# Reading the Interface Between a Nanobody and a Golgi Protein

## The starting design and how it sits

The target is a Golgi resident protein GCP60-like, from the spider group Entelegynae; the sequence may be one domain of it. Every structure and every outcome here is computed, judged from modelled complexes rather than measured at the bench.

Target sequence: MAATVNGVVDSEENCSKNDICDTESVTCNSLNSSISCNGLGDEFSVSWGFNINELFALATTFLKEKEGKAFHISYKDKLSLVAFTQQVLHGKYVEEKAPPLGYLDVIGRDRRQAWQALGDMSEKDAKKGFINLLNSICPLFRPFVLAHKCHLEELERKRKEEEEMKRLEEEEERRMLLEEEKLKLEEEEKQRLEKERQKQSHQ

The binder is a nanobody, a single antibody domain that grips its target mainly through three loops, CDR1, CDR2 and CDR3. Residues are numbered sequentially along each chain.

Starting design: QVQLQESGGGLVQAGGSLRLSCAVSGITISNYFLYWYRQAPGKQRELVAIIKLDGSTEYADSAKGRFTISRDNTKNTVYLQMDNLKPEDTAVYYCNADDLLSEYWGQGTQVTVSS

A model of the two together, with the target as the first chain:
């Protein structure tokens, strides 16, 4: 009954417990069109605890939160991160999808060239590239992800505790109502039997 | 909270000079490409000058030889020195800071050059 509260509760100690799942054991069948291997069996689920789509979202959030802060990313690395983002959002470079270049727009030219350089890179590979580059240049990214994972585990633990408390309260209420009904029926039977005895004795 | 605040605009006669300032808070300008743009009534906004990360500068043809972009990293301020002004320079001037990941704009300052 109380096991859900205890044995694996320490969130920081338990954040590394995904070491058992190897890359091929998940048996993600590519034939299942409605089920993506991204949800269960991709390489990031094993090592990070999140599928590629979730981890990419966390990566973009992490970068947004670092905007304007002391952490510095080189111009070249920034170009790569932006290019991966463009590939994710728009796919392969197409002139019609590129923002128009203004006169002397040095940054715009560099962005366009970096996006072009990715060629036919898939959306999935672009997300991988973004995540891997960010991890290699930002040592706080992995702790950020682990903290988020532990927070989600704590929220789930609290939700399960609330559900169990609610279930126990409902069970106790049901028990009390059944006991009350039982006593009521017992009293009615006593009165019925007493009336029969009185009827027999008078008569 | 990032803020770019232009100042130094105003009315000047043709041939005169103005110095625009852009005071920046919330970011360190040495990490940004720094731009001056202008927009005249009824026209598209156009780039006037750039100072790049390495400190090198570039100018639109209309500004070469007359305008100078500079920065003071200790005051976190960008400047545009405008000399030999012409009526065609009349516009709202905007400063811009861009590091590929984030882009910030000032509100603009009006420059009017009378003939």
């Amino acid at each position: 009954m109380a096991a859900t509260v205890n044995g694996v509760v320490d969130s920081e100690e338990n954040c590394s417990k995904n070491d058992i799942c190897d890359t091929e054991s998940v048996t993600c069948n590519s034939l299942n069109s409605s089920i993506s291997c991204n949800g269960l069996g991709d390489e990031f689920s094993v090592s990070w605890g999140f599928n590629i789509n979730e981890l990419f979202a966390l990566a973009t959030t992490f970068l947004k939160e670092k905007e304007g802060k002391a952490f510095h990313i080189s111009y070249k690395d920034k170009l790569s991160l932006v290019a991966f983002t463009q590939q994710v959002l728009h796919g392969k470079y197409v002139e019609e999808k590129a923002p128009p270049l203004g006169y002397l727009d040095v940054i715009g030219r560099d962005r366009r060239q970096a996006w072009q350089a990715l060629g036919d890179m898939s959306e999935k590979d672009a997300k991988k590239g973004f995540i891997n580059l960010l991890n290699s240049i930002c040592p706080l990214f992995r702790p950020f992800v682990l903290a988020h994972k532990c927070h989600l585990e704590e929220l789930e633990r609290k939700r399960k505790e609330e559900e169990e408390m609610k279930r126990l309260e409902e069970e106790e209420e049901r028990r009390m109502l059944l006991e009350e009904e039982k006593l009521k029926l017992e009293e009615e039977e006593k009165q019925r039997l007493e009336k029969e005895r009185q009827k027999q004795s008078h008569q | 909270q990032v803020q770019l605040q232009e100042s130094g605009g105003g009315l000047v006669q043709a041939g005169g000079s103005l110095r625009l300032s852009c005071a920046v808070s919330g970011i360190t300008i040495s990490n940004y490409f720094l731009y001056w743009y202008r927009q005249a009534p009824g026209k598209q906004r156009e780039l006037v000058a750039i100072i790049k990360l390495d400190g090198s500068t570039e100018y639109a043809d209309s500004a070469k030889g007359r305008f100078t972009i500079s920065r003071d990293n200790t005051k976190n301020t960008v400047y545009l020195q405008m000399d030999n002004l012409k009526p065609e320079d009349t516009a709202v001037y905007y400063c811009n800071a861009d590091d590929l990941l984030s882009e910030y704009w000032g509100q603009g300052t009006q420059v009017t050059v009378s003939s």

How does it sit? CDR3 does most of the work. Its Leu100 lies among the target's Tyr75, Lys78, Leu79, Ile107 and Arg111, flanked by two acidic residues, Asp98 and Asp99. Further along, Ser102 and Tyr104 meet the target's Glu67. CDR1 adds Phe33 and Tyr35 against Ile107, while Ile50 of CDR2 and Leu47 of the framework rest on Leu104.

Each step below changes the working design, meaning the best predicted binder so far. Only a step that improves on it is carried forward.

## The tip of CDR3

Problem 1: The first step pairs Asp99→Glu with Leu100→Tyr. Asp99 forms a salt bridge with the target's Lys78. Leu100 touches Tyr75, Lys78, Leu79, Ile107 and Arg111, and its backbone hydrogen-bonds to Arg111. Can the tip take two larger side chains at once?

Solution 1: The pair is predicted to bind far more weakly, and the working design stays as it was. The model finds no pose it trusts, so new contacts cannot be read. Added bulk may be the trouble, but the pair does not show which substitution matters.

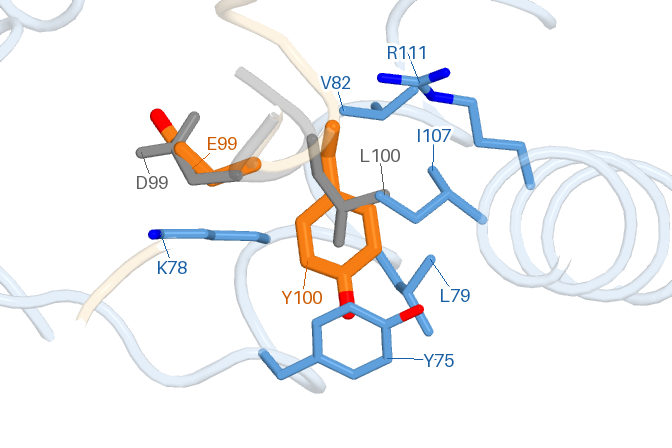
Close-up of Asp99→Glu and Leu100→Tyr laid onto the earlier design's pose, with old side chains gray, new ones orange, and target residues including Tyr75, Lys78, Ile107 and Arg111 blue. Only one of the repeated predictions is pictured each time, with dashes for its possible hydrogen bonds; the text goes by what most predictions agree on, which may be fewer bonds.

Problem 2: Next comes Asp98→Tyr alone. Asp98 touches the target's Ile107 and forms a salt bridge with Arg111. What happens when an aromatic ring replaces the acid?

Solution 2: This is a poorer predicted binder, so Asp98 remains. No reliable pose emerges. A likely reason is charge: tyrosine cannot replace the acid's salt bridge with Arg111.

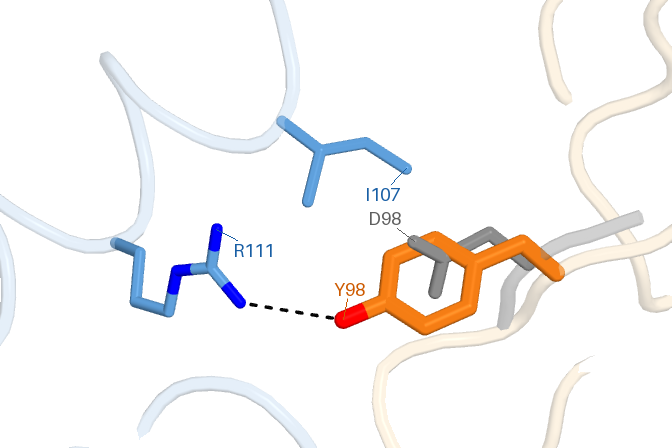
Close-up of Asp98→Tyr near the target's Ile107 and Arg111.

Problem 3: Now Glu58→Ile in CDR2 is combined with Leu100→Glu. Glu58 only grazes the target's Leu104 and Val106; Leu100 has the central contacts described above. Would an acid at position 100 profit from nearby Lys78 and Arg111?

Solution 3: Far weaker binding is predicted, and neither substitution is kept. The placement is too uncertain to interpret. Perhaps a charged group fares badly beside Leu79 and Ile107, though the change at Glu58 could also contribute.

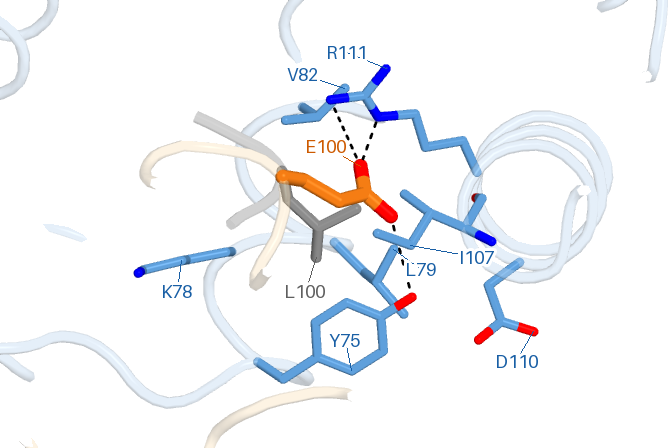
Close-up of Leu100→Glu with target residues including Tyr75, Lys78, Leu79, Ile107 and Arg111.

## CDR2 and the loop edges

Problem 4: Two CDR2 residues change together: Lys52→Arg and Leu53→Ser. Lys52 lies at the margin near the target's Val106, and Leu53 just reaches Tyr75. Do such light contacts matter?

Solution 4: The double variant is predicted to bind more weakly, leaving the working design unchanged. Its pose is unresolved. Serine gives up leucine's nonpolar surface near Tyr75, which may hurt, but the light contacts do not really explain the result.

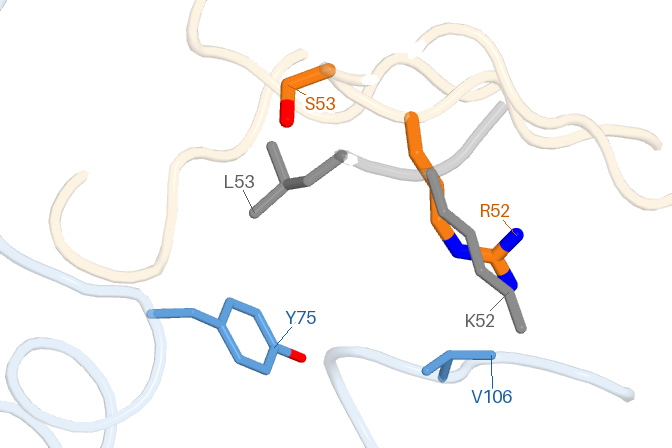
Close-up of Lys52→Arg and Leu53→Ser near the target's Tyr75 and Val106.

Problem 5: Lys52→Leu is joined by Ser102→Thr in CDR3. Lys52 makes its slight contact with Val106, while Ser102 sits against the target's Glu67. What do a lost charge and one extra methyl group do?

Solution 5: Once more the result is a poorer predicted binder, and both original residues stay. The model offers no dependable pose, and nothing here separates the two effects.

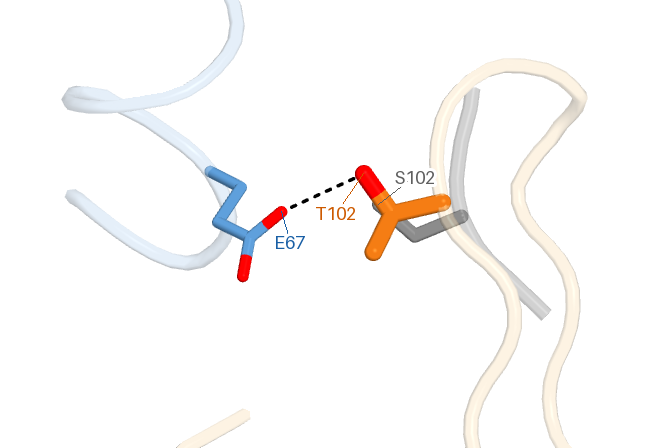
Close-up of Ser102→Thr beside the target's Glu67.

Problem 6: Gly26→Glu in CDR1 is paired with Tyr59→Gly in CDR2. Gly26 skims the target's Gly68, and Tyr59 skims Leu104. One site gains a charged side chain; the other loses a large ring. Does the interface notice?

Solution 6: Predicted binding is about the same, and the working design is retained. Glu26 finds no steady partner, and Gly59 still lightly touches Leu104. Both sites probably lie too far out to contribute much.

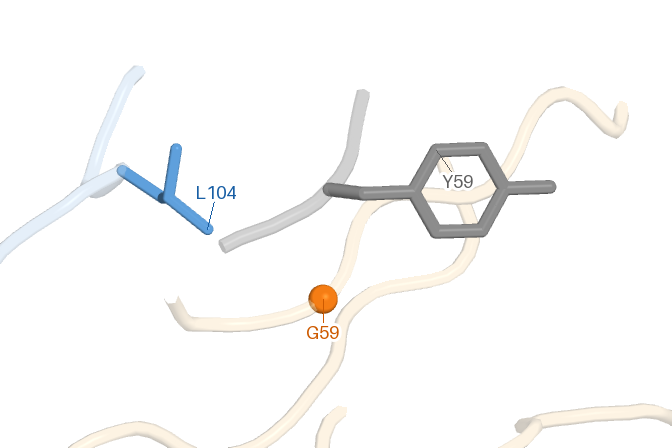
Close-up of Tyr59→Gly near the target's Leu104.

## The stretch of CDR3 beside Glu67

Problem 7: Ser102→Thr returns, this time alone. Ser102 still rests against the target's Glu67. Can so small a substitution matter by itself?

Solution 7: It can: threonine alone is predicted to bind more weakly, and serine stays. With no trustworthy pose, the cause is unclear; the slightly larger side chain may simply fit less well. What Lys52→Leu added to the earlier pair remains unknown.

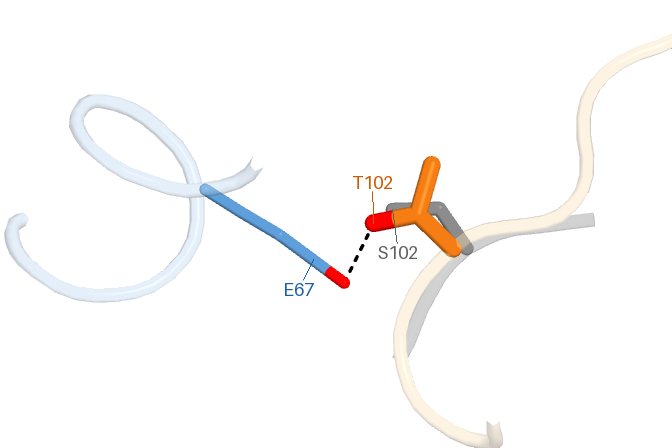
Close-up of Ser102→Thr, made alone, beside the target's Glu67.

Problem 8: Tyr35→Leu in CDR1 accompanies Tyr104→Lys in CDR3. Tyr35 touches the target's Ile107. Tyr104 packs against Glu67 and hydrogen-bonds to it. Is a positive charge a fair trade for that ring?

Solution 8: The pair is a better predicted binder and becomes the working design. Lys104 now forms a salt bridge with Glu67, a natural match of opposite charges, while Leu35 keeps its contact with Ile107. Leu101 gains Leu63, but Asp99 loses its salt bridge with Lys78, Ile50 leaves Leu104, and Leu100 no longer packs against Arg111. The improvement belongs to the pair, since neither substitution is tested alone.

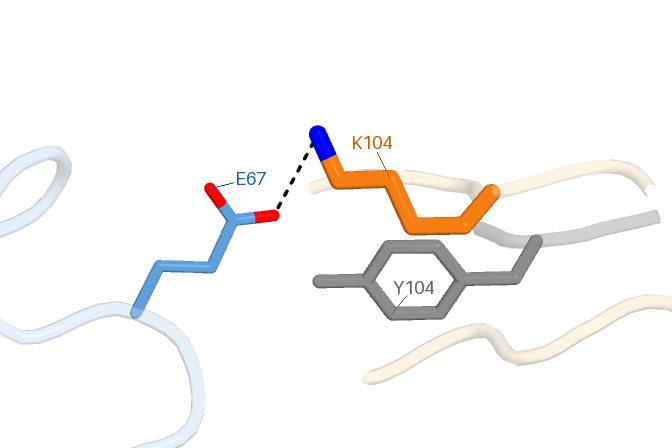
Close-up of Tyr104→Lys beside the target's Glu67.

## The centre of CDR3 and its surroundings

Problem 9: Leu100→Tyr is tried again, now alone and on the new working design, with Asp99 intact. Leu100 touches Tyr75, Lys78, Leu79 and Ile107, and its backbone hydrogen-bonds to Arg111. Does tyrosine suit this spot now?

Solution 9: This version is predicted to bind far more tightly, and it is carried forward. Tyr100 packs against Tyr75, Leu79, Ile107 and Asp110, hydrogen-bonds to Asp110, and keeps the backbone bond to Arg111. Tyrosine plausibly suits a site that is both nonpolar and polar. Nearby, Asn31 gains a backbone hydrogen bond to Tyr75, Glu58 meets Leu104, and Asp99 packs on Lys78; Phe33 loses Tyr75. Whether the first attempt suffered from Glu99 or from its older background remains open.

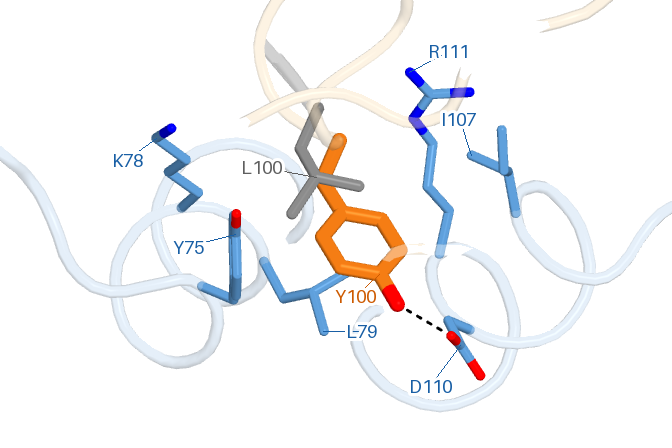
Close-up of Leu100→Tyr with target residues including Tyr75, Leu79, Ile107, Asp110 and Arg111.

Problem 10: Ile27→Leu in CDR1 comes with Ser102→Glu in CDR3. In the working design Ile27 has no steady contact, and Ser102 only brushes the target's Glu67. Would an acid near another acid be a mistake?

Solution 10: Tighter binding is predicted, and the pair joins the working design. Glu102's side chain hydrogen-bonds to the backbone of Gly68 and packs along Glu67; Leu27 just reaches Gly68. That new hydrogen bond may outweigh the like charges, though the two substitutions are not separated.

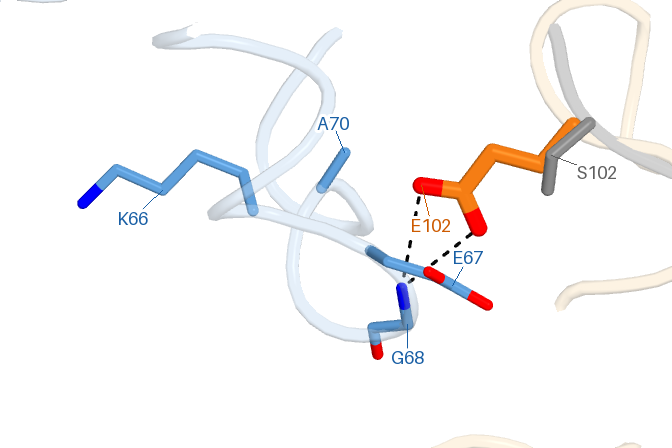
Close-up of Ser102→Glu with the target's Lys66, Glu67, Gly68 and Ala70.

Problem 11: Tyr100→Gly strips the centre bare. Tyr100 packs against Tyr75, Leu79, Ile107 and Asp110, and hydrogen-bonds to Asp110 and, through its backbone, to Arg111. How much rests on the side chain?

Solution 11: A great deal, it seems: far weaker binding is predicted, and Tyr100 stays. Gly100 keeps only the backbone bond to Arg111, and the whole pose shifts. Asn31 loses its bond to Tyr75, Leu101 leaves Val82, and Asp99 comes near the like-charged Glu67. Glycine offers no ring to fill the centre, the probable cause.

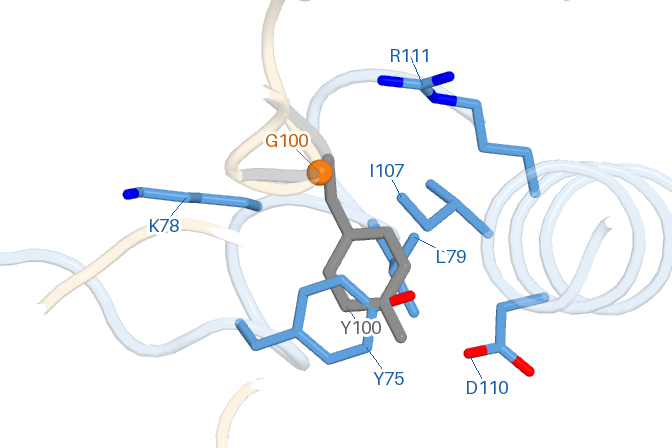
Close-up of Tyr100→Gly with target residues including Tyr75, Leu79, Ile107, Asp110 and Arg111.

## Either side of Tyr100

Problem 12: Phe33→Thr in CDR1 is combined with Leu101→Asn in CDR3. Phe33 touches the target's Ile107; Leu101 packs against Leu63, Lys78 and Val82. Can smaller or more polar side chains hold these places?

Solution 12: The outcome is a far poorer predicted binder, and both originals are kept. No pose is reliable enough to describe. Lost nonpolar contact is a reasonable suspect, but the blame cannot be divided.

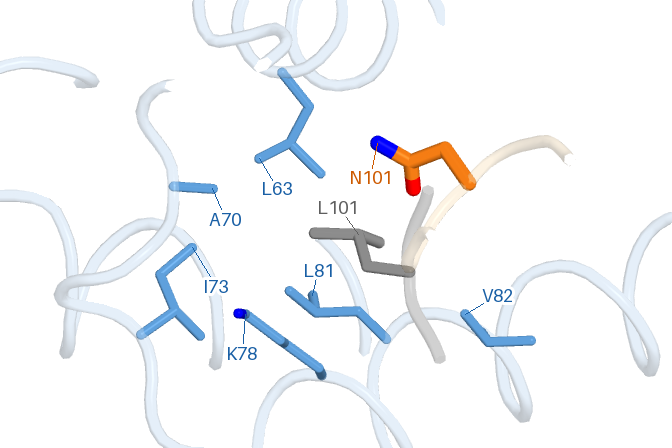
Close-up of Leu101→Asn laid onto the earlier design's pose, with target residues including Leu63, Lys78 and Val82.

Problem 13: Leu101→Ile keeps the side chain nonpolar and the same size, changing only its branching. Leu101 still touches Leu63, Lys78 and Val82. Is greasiness enough?

Solution 13: Apparently not, for isoleucine is predicted to bind far more weakly, and leucine remains. The model cannot place the variant with confidence. Shape may matter here as well as polarity.

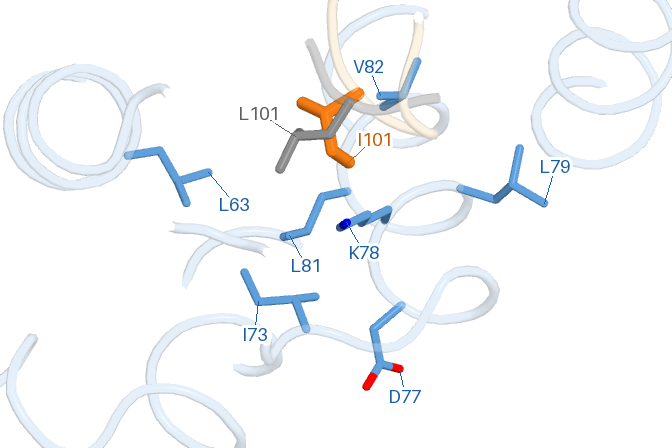
Close-up of Leu101→Ile laid onto the earlier design's pose, with target residues including Leu63, Lys78 and Val82.

Problem 14: Asp99→Trp replaces a small acid with a large aromatic ring. Asp99 packs on the target's Lys78 and has a salt bridge with it. Could a ring over lysine compensate?

Solution 14: Much weaker binding is predicted, so Asp99 stays. There is no clear pose to examine. Tryptophan lacks the negative charge that pairs with Lys78, and it is far bulkier; either could explain the drop.

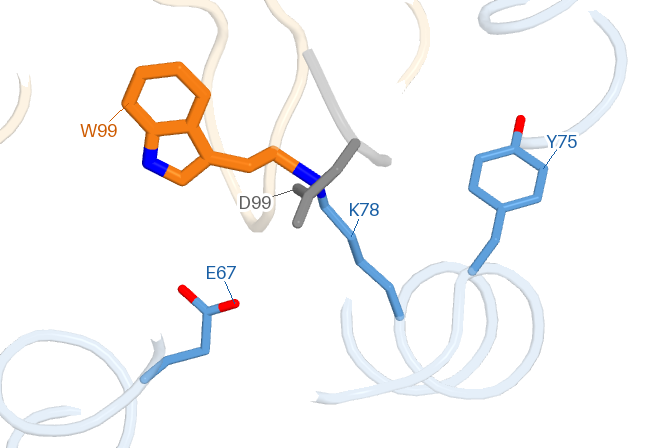
Close-up of Asp99→Trp with the target's Glu67, Tyr75 and Lys78.

Problem 15: Tyr32→Asn in CDR1 joins Asp99→Asn in CDR3. Tyr32 skims the target's Gly68, while Asp99 again holds Lys78. Asparagine is nearly aspartate's size but neutral. Does size suffice?

Solution 15: The pair is predicted to bind more weakly and is not adopted. Asn99 hydrogen-bonds to Glu67 instead of pairing with Lys78, and Asn32 just touches Tyr75. Glu102 loses its bond to Gly68 and is left close to the like-charged Glu67, while Val2 also leaves Glu67. Losing the charge at position 99 is a likely factor, though Tyr32 changed too.

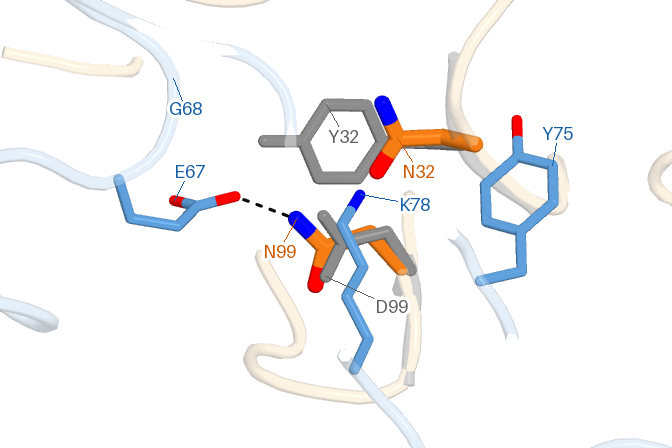
Close-up of Asp99→Asn and Tyr32→Asn with the target's Glu67, Gly68, Tyr75 and Lys78.

## What this target wants from a binder

The best design overall is the working design formed when Ile27→Leu and Ser102→Glu were added to Tyr35→Leu, Tyr104→Lys and Leu100→Tyr. It is predicted to bind far more tightly than the starting design.

Final design: QVQLQESGGGLVQAGGSLRLSCAVSGLTISNYFLLWYRQAPGKQRELVAIIKLDGSTEYADSAKGRFTISRDNTKNTVYLQMDNLKPEDTAVYYCNADDYLEEKWGQGTQVTVSS

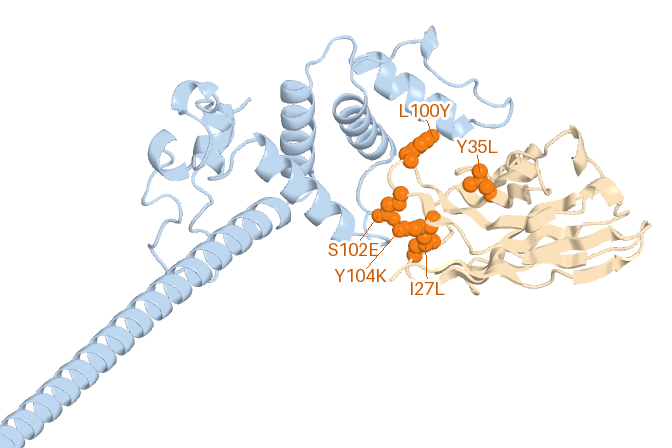
The whole final complex, with the target pale blue, the binder pale orange, and side chains that differ from the start shown as orange spheres.

The predictions favor a CDR3 that matches a mixed surface residue by residue. Position 100 is the centre: with Asp99 beside it, tyrosine does far better than leucine or glycine, meeting Tyr75, Leu79, Ile107 and Asp110. Glutamate there also fared badly, though only in a pair.

On either side, keep the acids. Asp98 faces Arg111, and tyrosine is a poor substitute. Asp99 faces Lys78, and glutamate, tryptophan and asparagine all did worse, though only tryptophan was tried alone. Position 101 wants leucine itself, set among Leu63, Lys78 and Val82; even isoleucine is predicted to be much weaker.

Near Glu67, lysine at 104 offers a matching charge, and glutamate at 102 can reach the backbone of Gly68. Each arrived with a partner substitution, so their separate value is unproven. Threonine at 102 was worse than serine in the starting design.

In CDR1, a nonpolar residue at 35 and Phe33 both meet Ile107, but neither was tested alone. Changes at CDR2 positions 52 and 53 together were unfavorable for unclear reasons, while the pair at 26 and 59 made little difference. Above all, avoid emptying position 100, reshaping position 101 or giving up the acids that face Lys78 and Arg111.